# Antibody mutations against a stress-response A/B barrel domain-containing protein

The target, a bacterial stress-response A/B barrel domain-containing protein: MLETGPVGKVRNACKRCKIGLEMLVHIVCWKYTPETTPAQREEHIARLRVLPNIIPNIVSFEVGADVLHLERSFDTGLVVKYPDRADLDLYTDHPEHQKVAALGKEIADKVVSVDFFV

The starting antibody Fv, with heavy (H:) and light (L:) chains each numbered sequentially: VH: EVQLVQSGAEVKKPGESLKISCKGSGYPFNFASIGWVRQMPGKGLEWMGDIKLKESETTYSEKFKVQVTISADKSISTAYLQWSSLKASDTAMYYCARLRSFYDSDDRYVLEYWGQGTLVTVSS VL: DIVMTQTPLSLSVTPGQPASISCRSSQSLVDDYGKNYLHWYLQKPGQSPQLLIYKASILESGVPDRFSGSGSGTDFTLKISRVEAEDVGVYYCSQSLQSPLTFGQGTKVEIK

Structure prediction before any mutation:
Amino acid sequence: MLETGPVGKVRNACKRCKIGLEMLVHIVCWKYTPETTPAQREEHIARLRVLPNIIPNIVSFEVGADVLHLERSFDTGLVVKYPDRADLDLYTDHPEHQKVAALGKEIADKVVSVDFFV
Amino acid sequence: EVQLVQSGAEVKKPGESLKISCKGSGYPFNFASIGWVRQMPGKGLEWMGDIKLKESETTYSEKFKVQVTISADKSISTAYLQWSSLKASDTAMYYCARLRSFYDSDDRYVLEYWGQGTLVTVSS
Amino acid sequence: DIVMTQTPLSLSVTPGQPASISCRSSQSLVDDYGKNYLHWYLQKPGQSPQLLIYKASILESGVPDRFSGSGSGTDFTLKISRVEAEDVGVYYCSQSLQSPLTFGQGTKVEIK
């Protein structure tokens, strides 16, 4: 309990909650179309990997190709951590992210995501 | 580098047919969308329609729906705008543009990259 | 169709001075999530249009920060804090909330 310590971000306007620093985890998975080539998959991953070099306030950024190839597996996964919701929103709206996100939607059959605090 | 290269200027007479082209490179053409925009001499921009290459779906502005045909040939990364019978009022600059969808919307977009334009002159 | 109305249609600006362009839509451009689908394009003399601003206020990559966009709903503004010679051309607002996409009439910006 942090009675006199730093005040972290809170969900909704609950400032009286005694919470530490919360981080926001952003997870995205892509399932590419059968027509998407290995070169197109590699280009998509490469462009995703550039984003943390140009978009500020990213705590961690991991992206890679699936290695298990199970029936339930997607093809590419991304895990990003941000300090708060405002930094996620800046990432989301950033023009370079929008360009890479559009590419991902174009070459994928399905894209799924989840965003949660830890 | 993303490029949209359009076919050259055309001088035509009323009643003739015409097919102009827009060739895309530097991106996955067959998954993207291409829109067409008309600019009449000294006038503003008018959206004519687009083709979603991934879905092979075409959307037309009602104004242009019966006047032009939008198509594509995926094997050569090329979109087309076509008239069966030109009119003098078709004299204009025609642009193709690659559409970029938004992260938070599947059906909305901006015209992200534009071709250099094709001037079509129709005179008697 | 959503009608887009720009004012003024023509602007003559002394270099280094601010410029402001208004765009009004015939119906709200806000989606169910509070996002505005209003965009700005610049067509420089003899060139194709280029995207400047999307979703009312977000600058496209490579656009100088002297450009800004604001507004919501039906009323939007493009501002240039200090006009430079390279900013001359015709500015168009556009909506992509619903088909068909529509553009304003354009605002011609000149240096005097």

All structures and outcomes here are computed predictions, not laboratory measurements.

## The heavy-chain loops

Q: H:Glu112, in CDR-H3, only grazes target Lys99. What does mutating H:glutamate 112 to valine do?

A: The variant is far inferior to the starting design by the score, and no reliable complex is predicted. The glutamate may offer a useful countercharge to the lysine even without close contact.

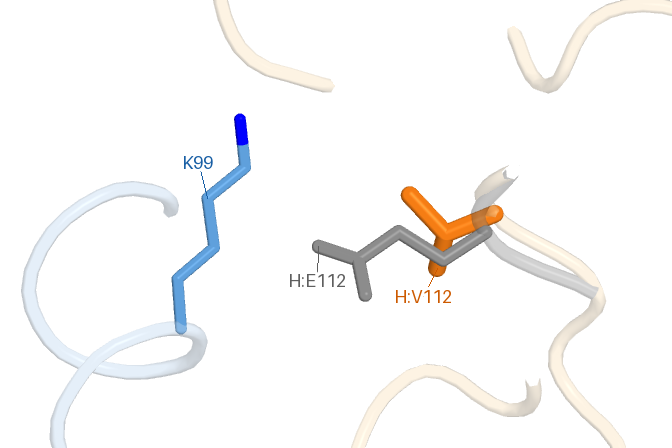
H:glutamate 112 to valine beside target Lys99, with the old side chain gray, the new one orange and the target blue. Each close-up shows one of several predicted models, with close polar atoms joined by dashes; the text goes by what most predictions agree on, which may be fewer bonds.

Q: H:Ser105 makes a backbone hydrogen bond with target Lys105. How does H:serine 105 to lysine fare?

A: By the score it is far inferior, and its placement on the target is uncertain. A new positive charge near the target lysine could be repulsive, or the loop may need serine for its shape.

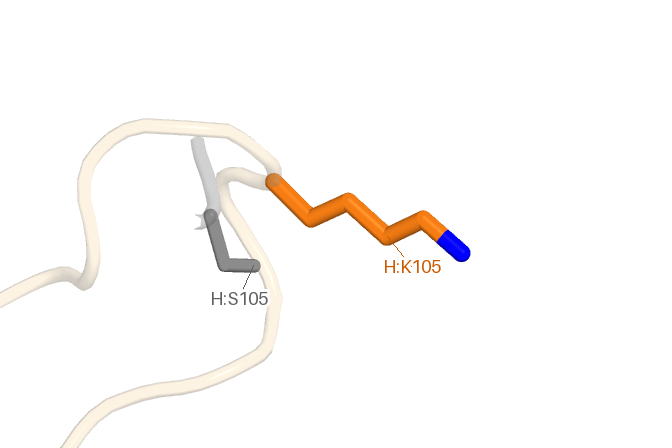
A close-up of H:serine 105 to lysine.

Q: H:Phe31, in CDR-H1, rests against target Thr33, Glu35, Thr36, Glu106 and Ile107. What follows from H:phenylalanine 31 to lysine?

A: This trial is far inferior by the score and yields no dependable pose. Despite the nearby glutamates, a flexible cation apparently cannot replace the ring's broad packing surface.

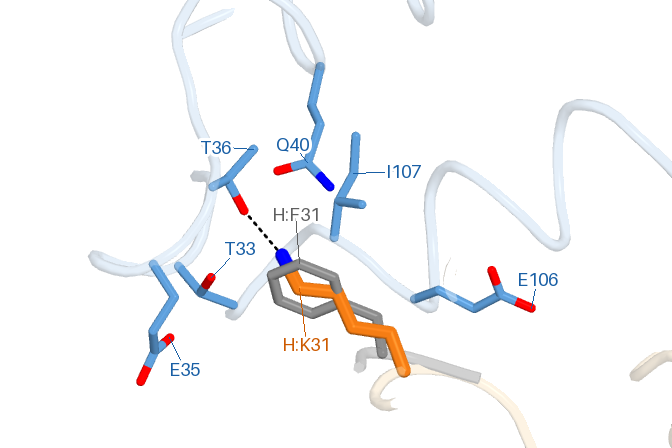
H:phenylalanine 31 to lysine among target Thr33, Glu35, Thr36, Glu106 and Ile107.

Q: H:Leu99, in CDR-H3, has only marginal contact with target Glu106. What about H:leucine 99 to threonine?

A: The result is far inferior by the score, with no trustworthy model of the complex. So slight a contact does not explain this; the leucine may support the loop from within.

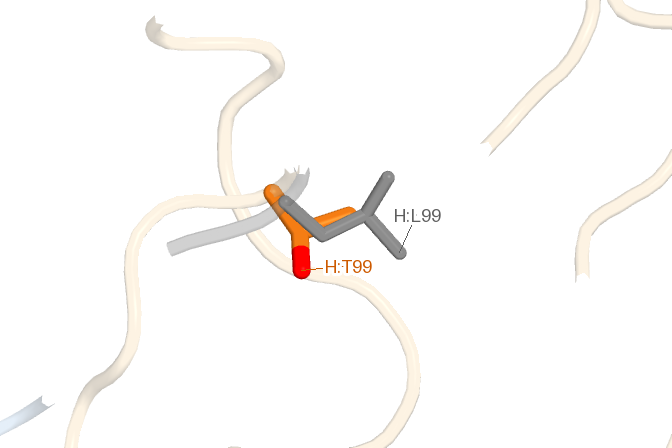
A close-up of H:leucine 99 to threonine.

## CDR-H3 along the target helix

Q: H:Ser101 brushes target Gln98, Ala102 and Lys105. What comes of H:serine 101 to proline?

A: The mutant is superior to the start by the score and becomes the best design so far. H:Pro101 packs against target Ala102 and Lys105. Its ring probably adds nonpolar surface against the helix while stiffening the loop.

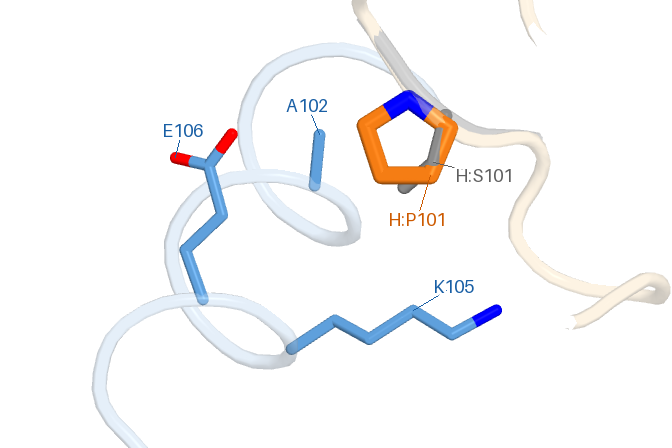
H:serine 101 to proline with target Ala102, Lys105 and Glu106.

Q: H:Arg100 lies against target Gln98, Lys99 and Ala102, close to the lysine's like charge. How does H:arginine 100 to aspartate compare?

A: It is far inferior by the score to the best design so far, and the antibody cannot be placed reliably. Reversing the charge apparently fails to make up for losing the arginine's long reach.

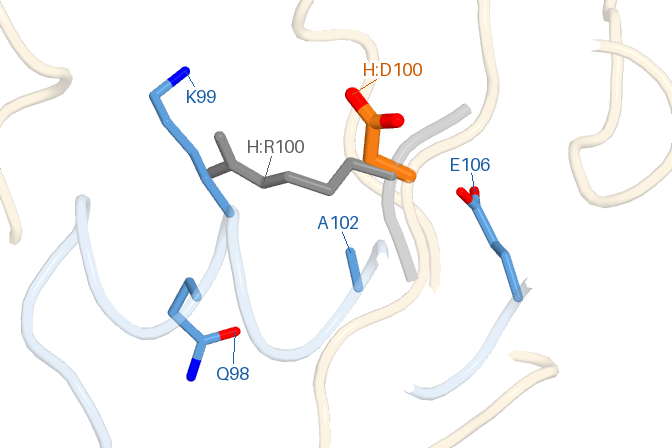
H:arginine 100 to aspartate with target Gln98, Lys99, Ala102 and Glu106.

Q: Starting from those same contacts, what does H:arginine 100 to leucine do?

A: Leucine is inferior by the score. It reaches only target Ala102. Although L:Ile58 gains contact with target Pro95, H:Pro101 loses target Lys105, and L:Tyr54 loses its hold on target Asp93 and Pro95. Both replacements suggest that the arginine's packing outweighs any repulsion.

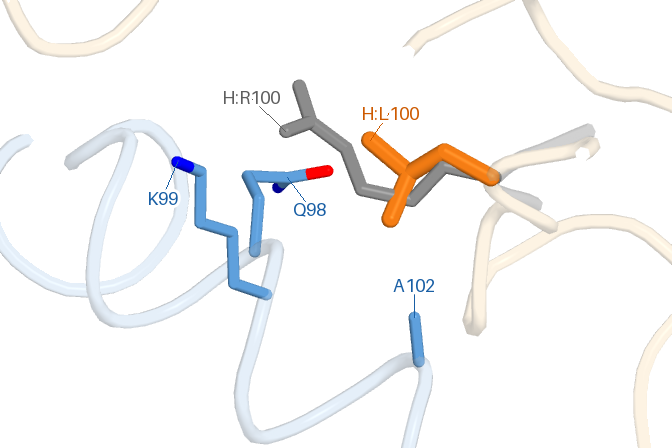
H:arginine 100 to leucine with target Gln98, Lys99 and Ala102.

Q: H:Ser105 still bonds through its backbone to target Lys105. What happens with H:serine 105 to glycine?

A: The design is far inferior by the score, and no convincing pose emerges. Since both lysine and glycine fare badly, serine may hold the backbone in the shape this bond requires.

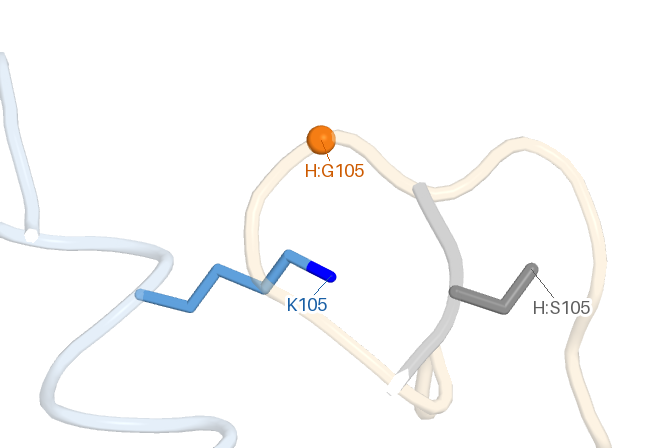
H:serine 105 to glycine beside target Lys105.

Q: H:Tyr103 packs against target Thr92, His97 and Ala101. What is the effect of H:tyrosine 103 to proline?

A: By the score this mutation is superior, and it is carried forward with H:Pro101. H:Pro103 meets target His97, Gln98 and Ala101, while H:Arg100 no longer lies against target Lys99. A more constrained loop may fit the helix better and ease that repulsion.

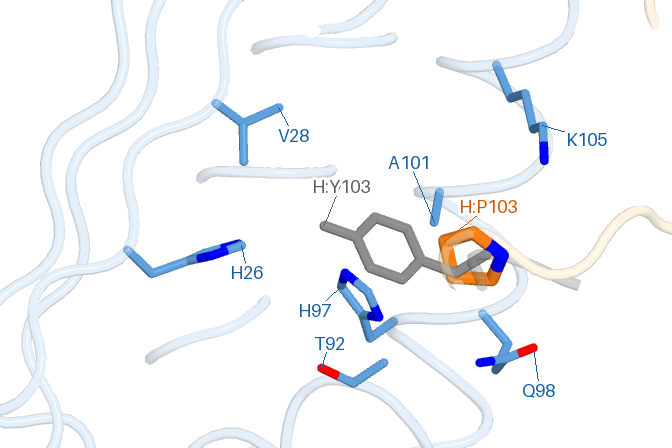
H:tyrosine 103 to proline with target Thr92, His97, Gln98 and Ala101.

## The light-chain framework and CDR-H1

Q: The framework residue L:Tyr54 hydrogen-bonds to the backbone of target Asp93 and leans on target Pro95 and Gln98. How does L:tyrosine 54 to glutamine fare?

A: It is inferior by the score to the best design so far. Glutamine loses the bond and only skims the other two residues, while H:Arg100 shifts from target Gln98 to Lys99. The aromatic ring likely both packs and positions the hydroxyl.

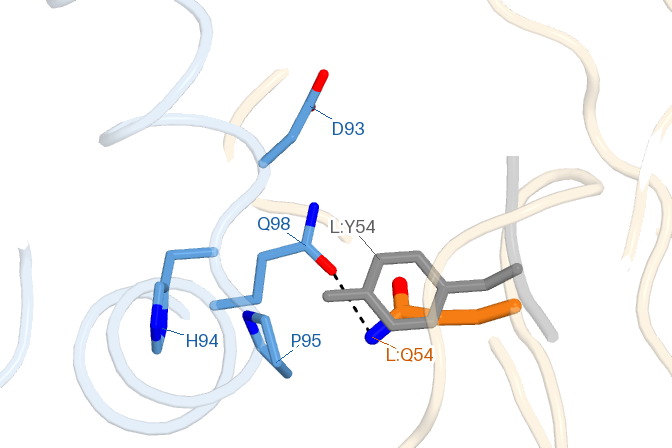
L:tyrosine 54 to glutamine with target Asp93, His94, Pro95 and Gln98.

Q: With both prolines present, H:Phe31 still touches target Thr33, Glu35, Thr36, Glu106 and Ile107. What does H:phenylalanine 31 to lysine do here?

A: The variant is inferior by the score. The lysine hydrogen-bonds to target Thr33 and packs against Glu106 and Ile107. H:Ala32 gains contact with target Glu106, but H:Lys54 lets go of that residue and H:Pro28 loses target Leu103. In both backgrounds, the ring seems to seat this region better.

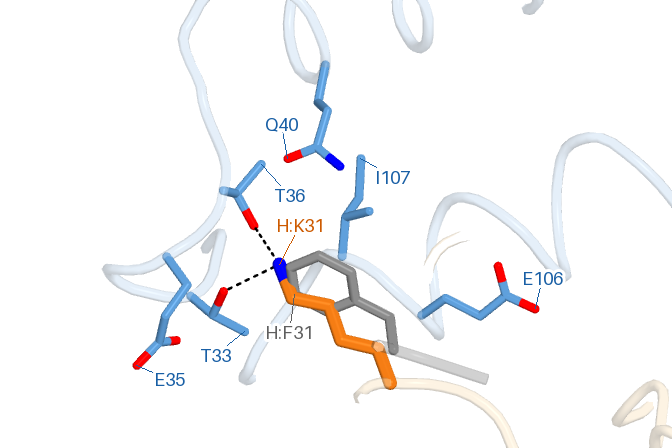
H:phenylalanine 31 to lysine near target Thr33, Glu35, Thr36, Glu106 and Ile107.

## The middle of CDR-H3

Q: H:Pro103 contacts target His97, Gln98 and Ala101. What results from H:proline 103 to isoleucine?

A: Isoleucine is inferior by the score and keeps only target Ala101. H:Glu112 and L:Glu60 gain salt bridges to target Lys99, but H:Arg100 also returns to that lysine's vicinity. The bridges apparently do not offset the loss of proline's fit.

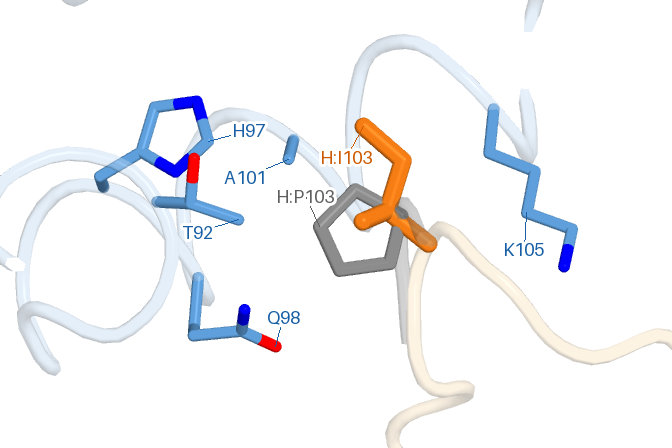
H:proline 103 to isoleucine with target His97, Gln98 and Ala101.

Q: H:Phe102 makes a backbone hydrogen bond with target Lys105. What about H:phenylalanine 102 to leucine?

A: By the score, this trial is inferior. The bond survives and L:Ile58 gains target Pro95, but H:Pro28 loses target Ile107, H:Arg100 loses target Gln98, and L:Tyr54 loses its bond to target Asp93. Such scattered changes suggest that phenylalanine helps set the antibody's overall orientation.

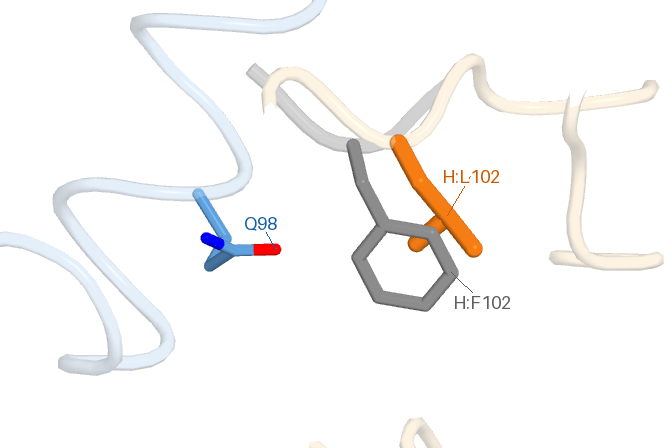
H:phenylalanine 102 to leucine beside target Gln98.

## CDR-H2 and CDR-H1 at the helix end

Q: H:Lys54, in CDR-H2, hydrogen-bonds to the backbone of target Lys105, Glu106 and Ala108 and packs against Glu106. How does H:lysine 54 to phenylalanine compare?

A: The mutant is inferior by the score. The ring rests on target Glu35 and makes none of those bonds. H:Phe102 gains target Gln98, while H:Pro101 loses target Glu106. Lysine's amino group probably caps the exposed carbonyls at the helix end, which phenylalanine cannot do.

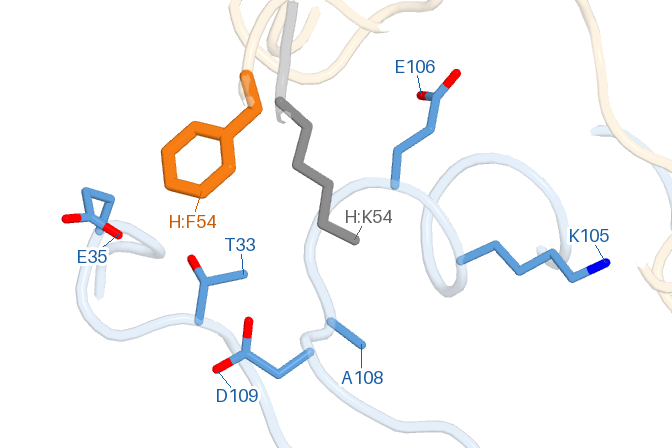
H:lysine 54 to phenylalanine with target Glu35, Lys105, Glu106 and Ala108.

Q: H:Ala32 just reaches target Glu106. What comes of H:alanine 32 to glycine?

A: Glycine is superior by the score and joins both prolines in the best design so far. Its contact with target Glu106 stays faint, and H:Lys54 stops packing against that residue but keeps its hydrogen bonds. The contacts do not explain the gain.

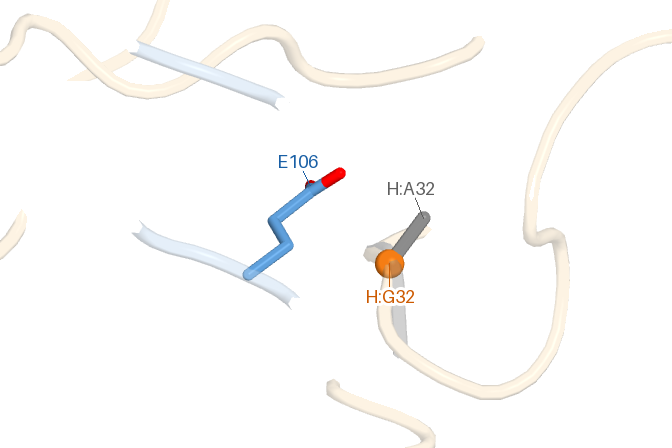
H:alanine 32 to glycine beside target Glu106.

## CDR-H3 near target Gln98

Q: H:Phe102 retains its backbone bond to target Lys105. What does H:phenylalanine 102 to tyrosine do?

A: Against the best design so far, it is far inferior by the score. That bond persists, but H:Lys54 loses its bond to target Lys105, and L:Tyr54 its bond to target Asp93. As with leucine, the effect seems indirect; the added hydroxyl may disturb how the loop sits.

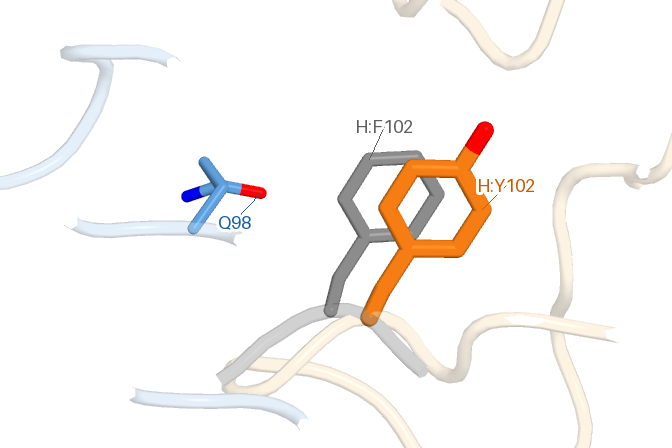
H:phenylalanine 102 to tyrosine beside target Gln98.

Q: H:Pro103 now sits against target Gln98 and Ala101. How does H:proline 103 to asparagine fare?

A: Asparagine is far inferior by the score. It touches only target Ala101, and H:Arg100 moves back against target Lys99. Like tyrosine and isoleucine, it lacks the backbone constraint that probably favors proline here.

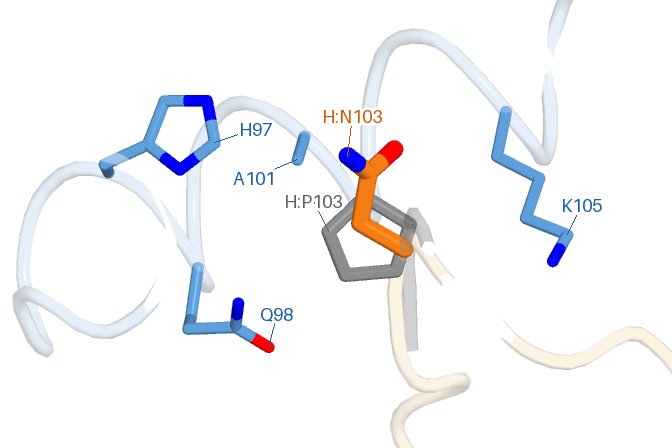
H:proline 103 to asparagine with target His97, Gln98, Ala101 and Lys105.

## The whole interface

The overall best design combines H:alanine 32 to glycine, H:serine 101 to proline and H:tyrosine 103 to proline. It is far superior to the start by the score, and its interface is predicted with confidence.

Its sequence: VH: EVQLVQSGAEVKKPGESLKISCKGSGYPFNFGSIGWVRQMPGKGLEWMGDIKLKESETTYSEKFKVQVTISADKSISTAYLQWSSLKASDTAMYYCARLRPFPDSDDRYVLEYWGQGTLVTVSS VL: DIVMTQTPLSLSVTPGQPASISCRSSQSLVDDYGKNYLHWYLQKPGQSPQLLIYKASILESGVPDRFSGSGSGTDFTLKISRVEAEDVGVYYCSQSLQSPLTFGQGTKVEIK

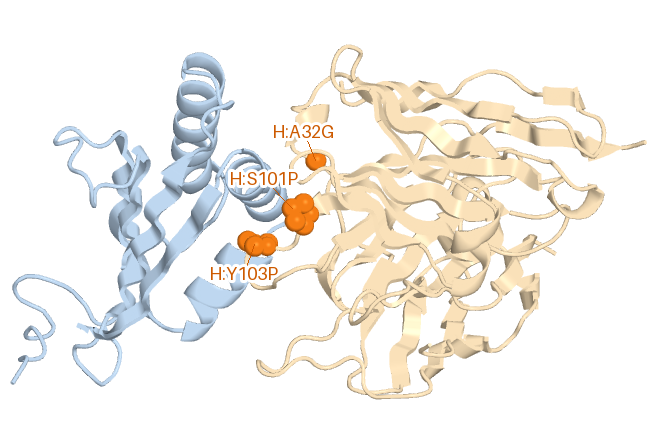
The final complex, with the target pale blue, the binder pale orange and the side chains that differ from the start as orange spheres.

The predictions favor a constrained CDR-H3 along the target helix from Gln98 to Glu106. That means prolines at H:101 and H:103, the long arginine at H:100, and phenylalanine at H:102 and serine at H:105, both making backbone bonds to target Lys105.

At the helix end, they favor H:Lys54 as a hydrogen-bond donor and aromatic H:Phe31 with glycine beside it. On the other flank, L:Tyr54 supplies both a ring and a hydroxyl. The final model also has salt bridges from L:Lys35 and L:Lys55 to target Asp93 and from H:Arg98 to target Glu106, though no trial tests these.

The predictions disfavor giving up packing for an apparent charge match, as at H:31 and H:100, and even conservative replacements of H:Phe102. They also favor keeping H:Leu99 and H:Glu112, which seem to matter although they scarcely meet the target.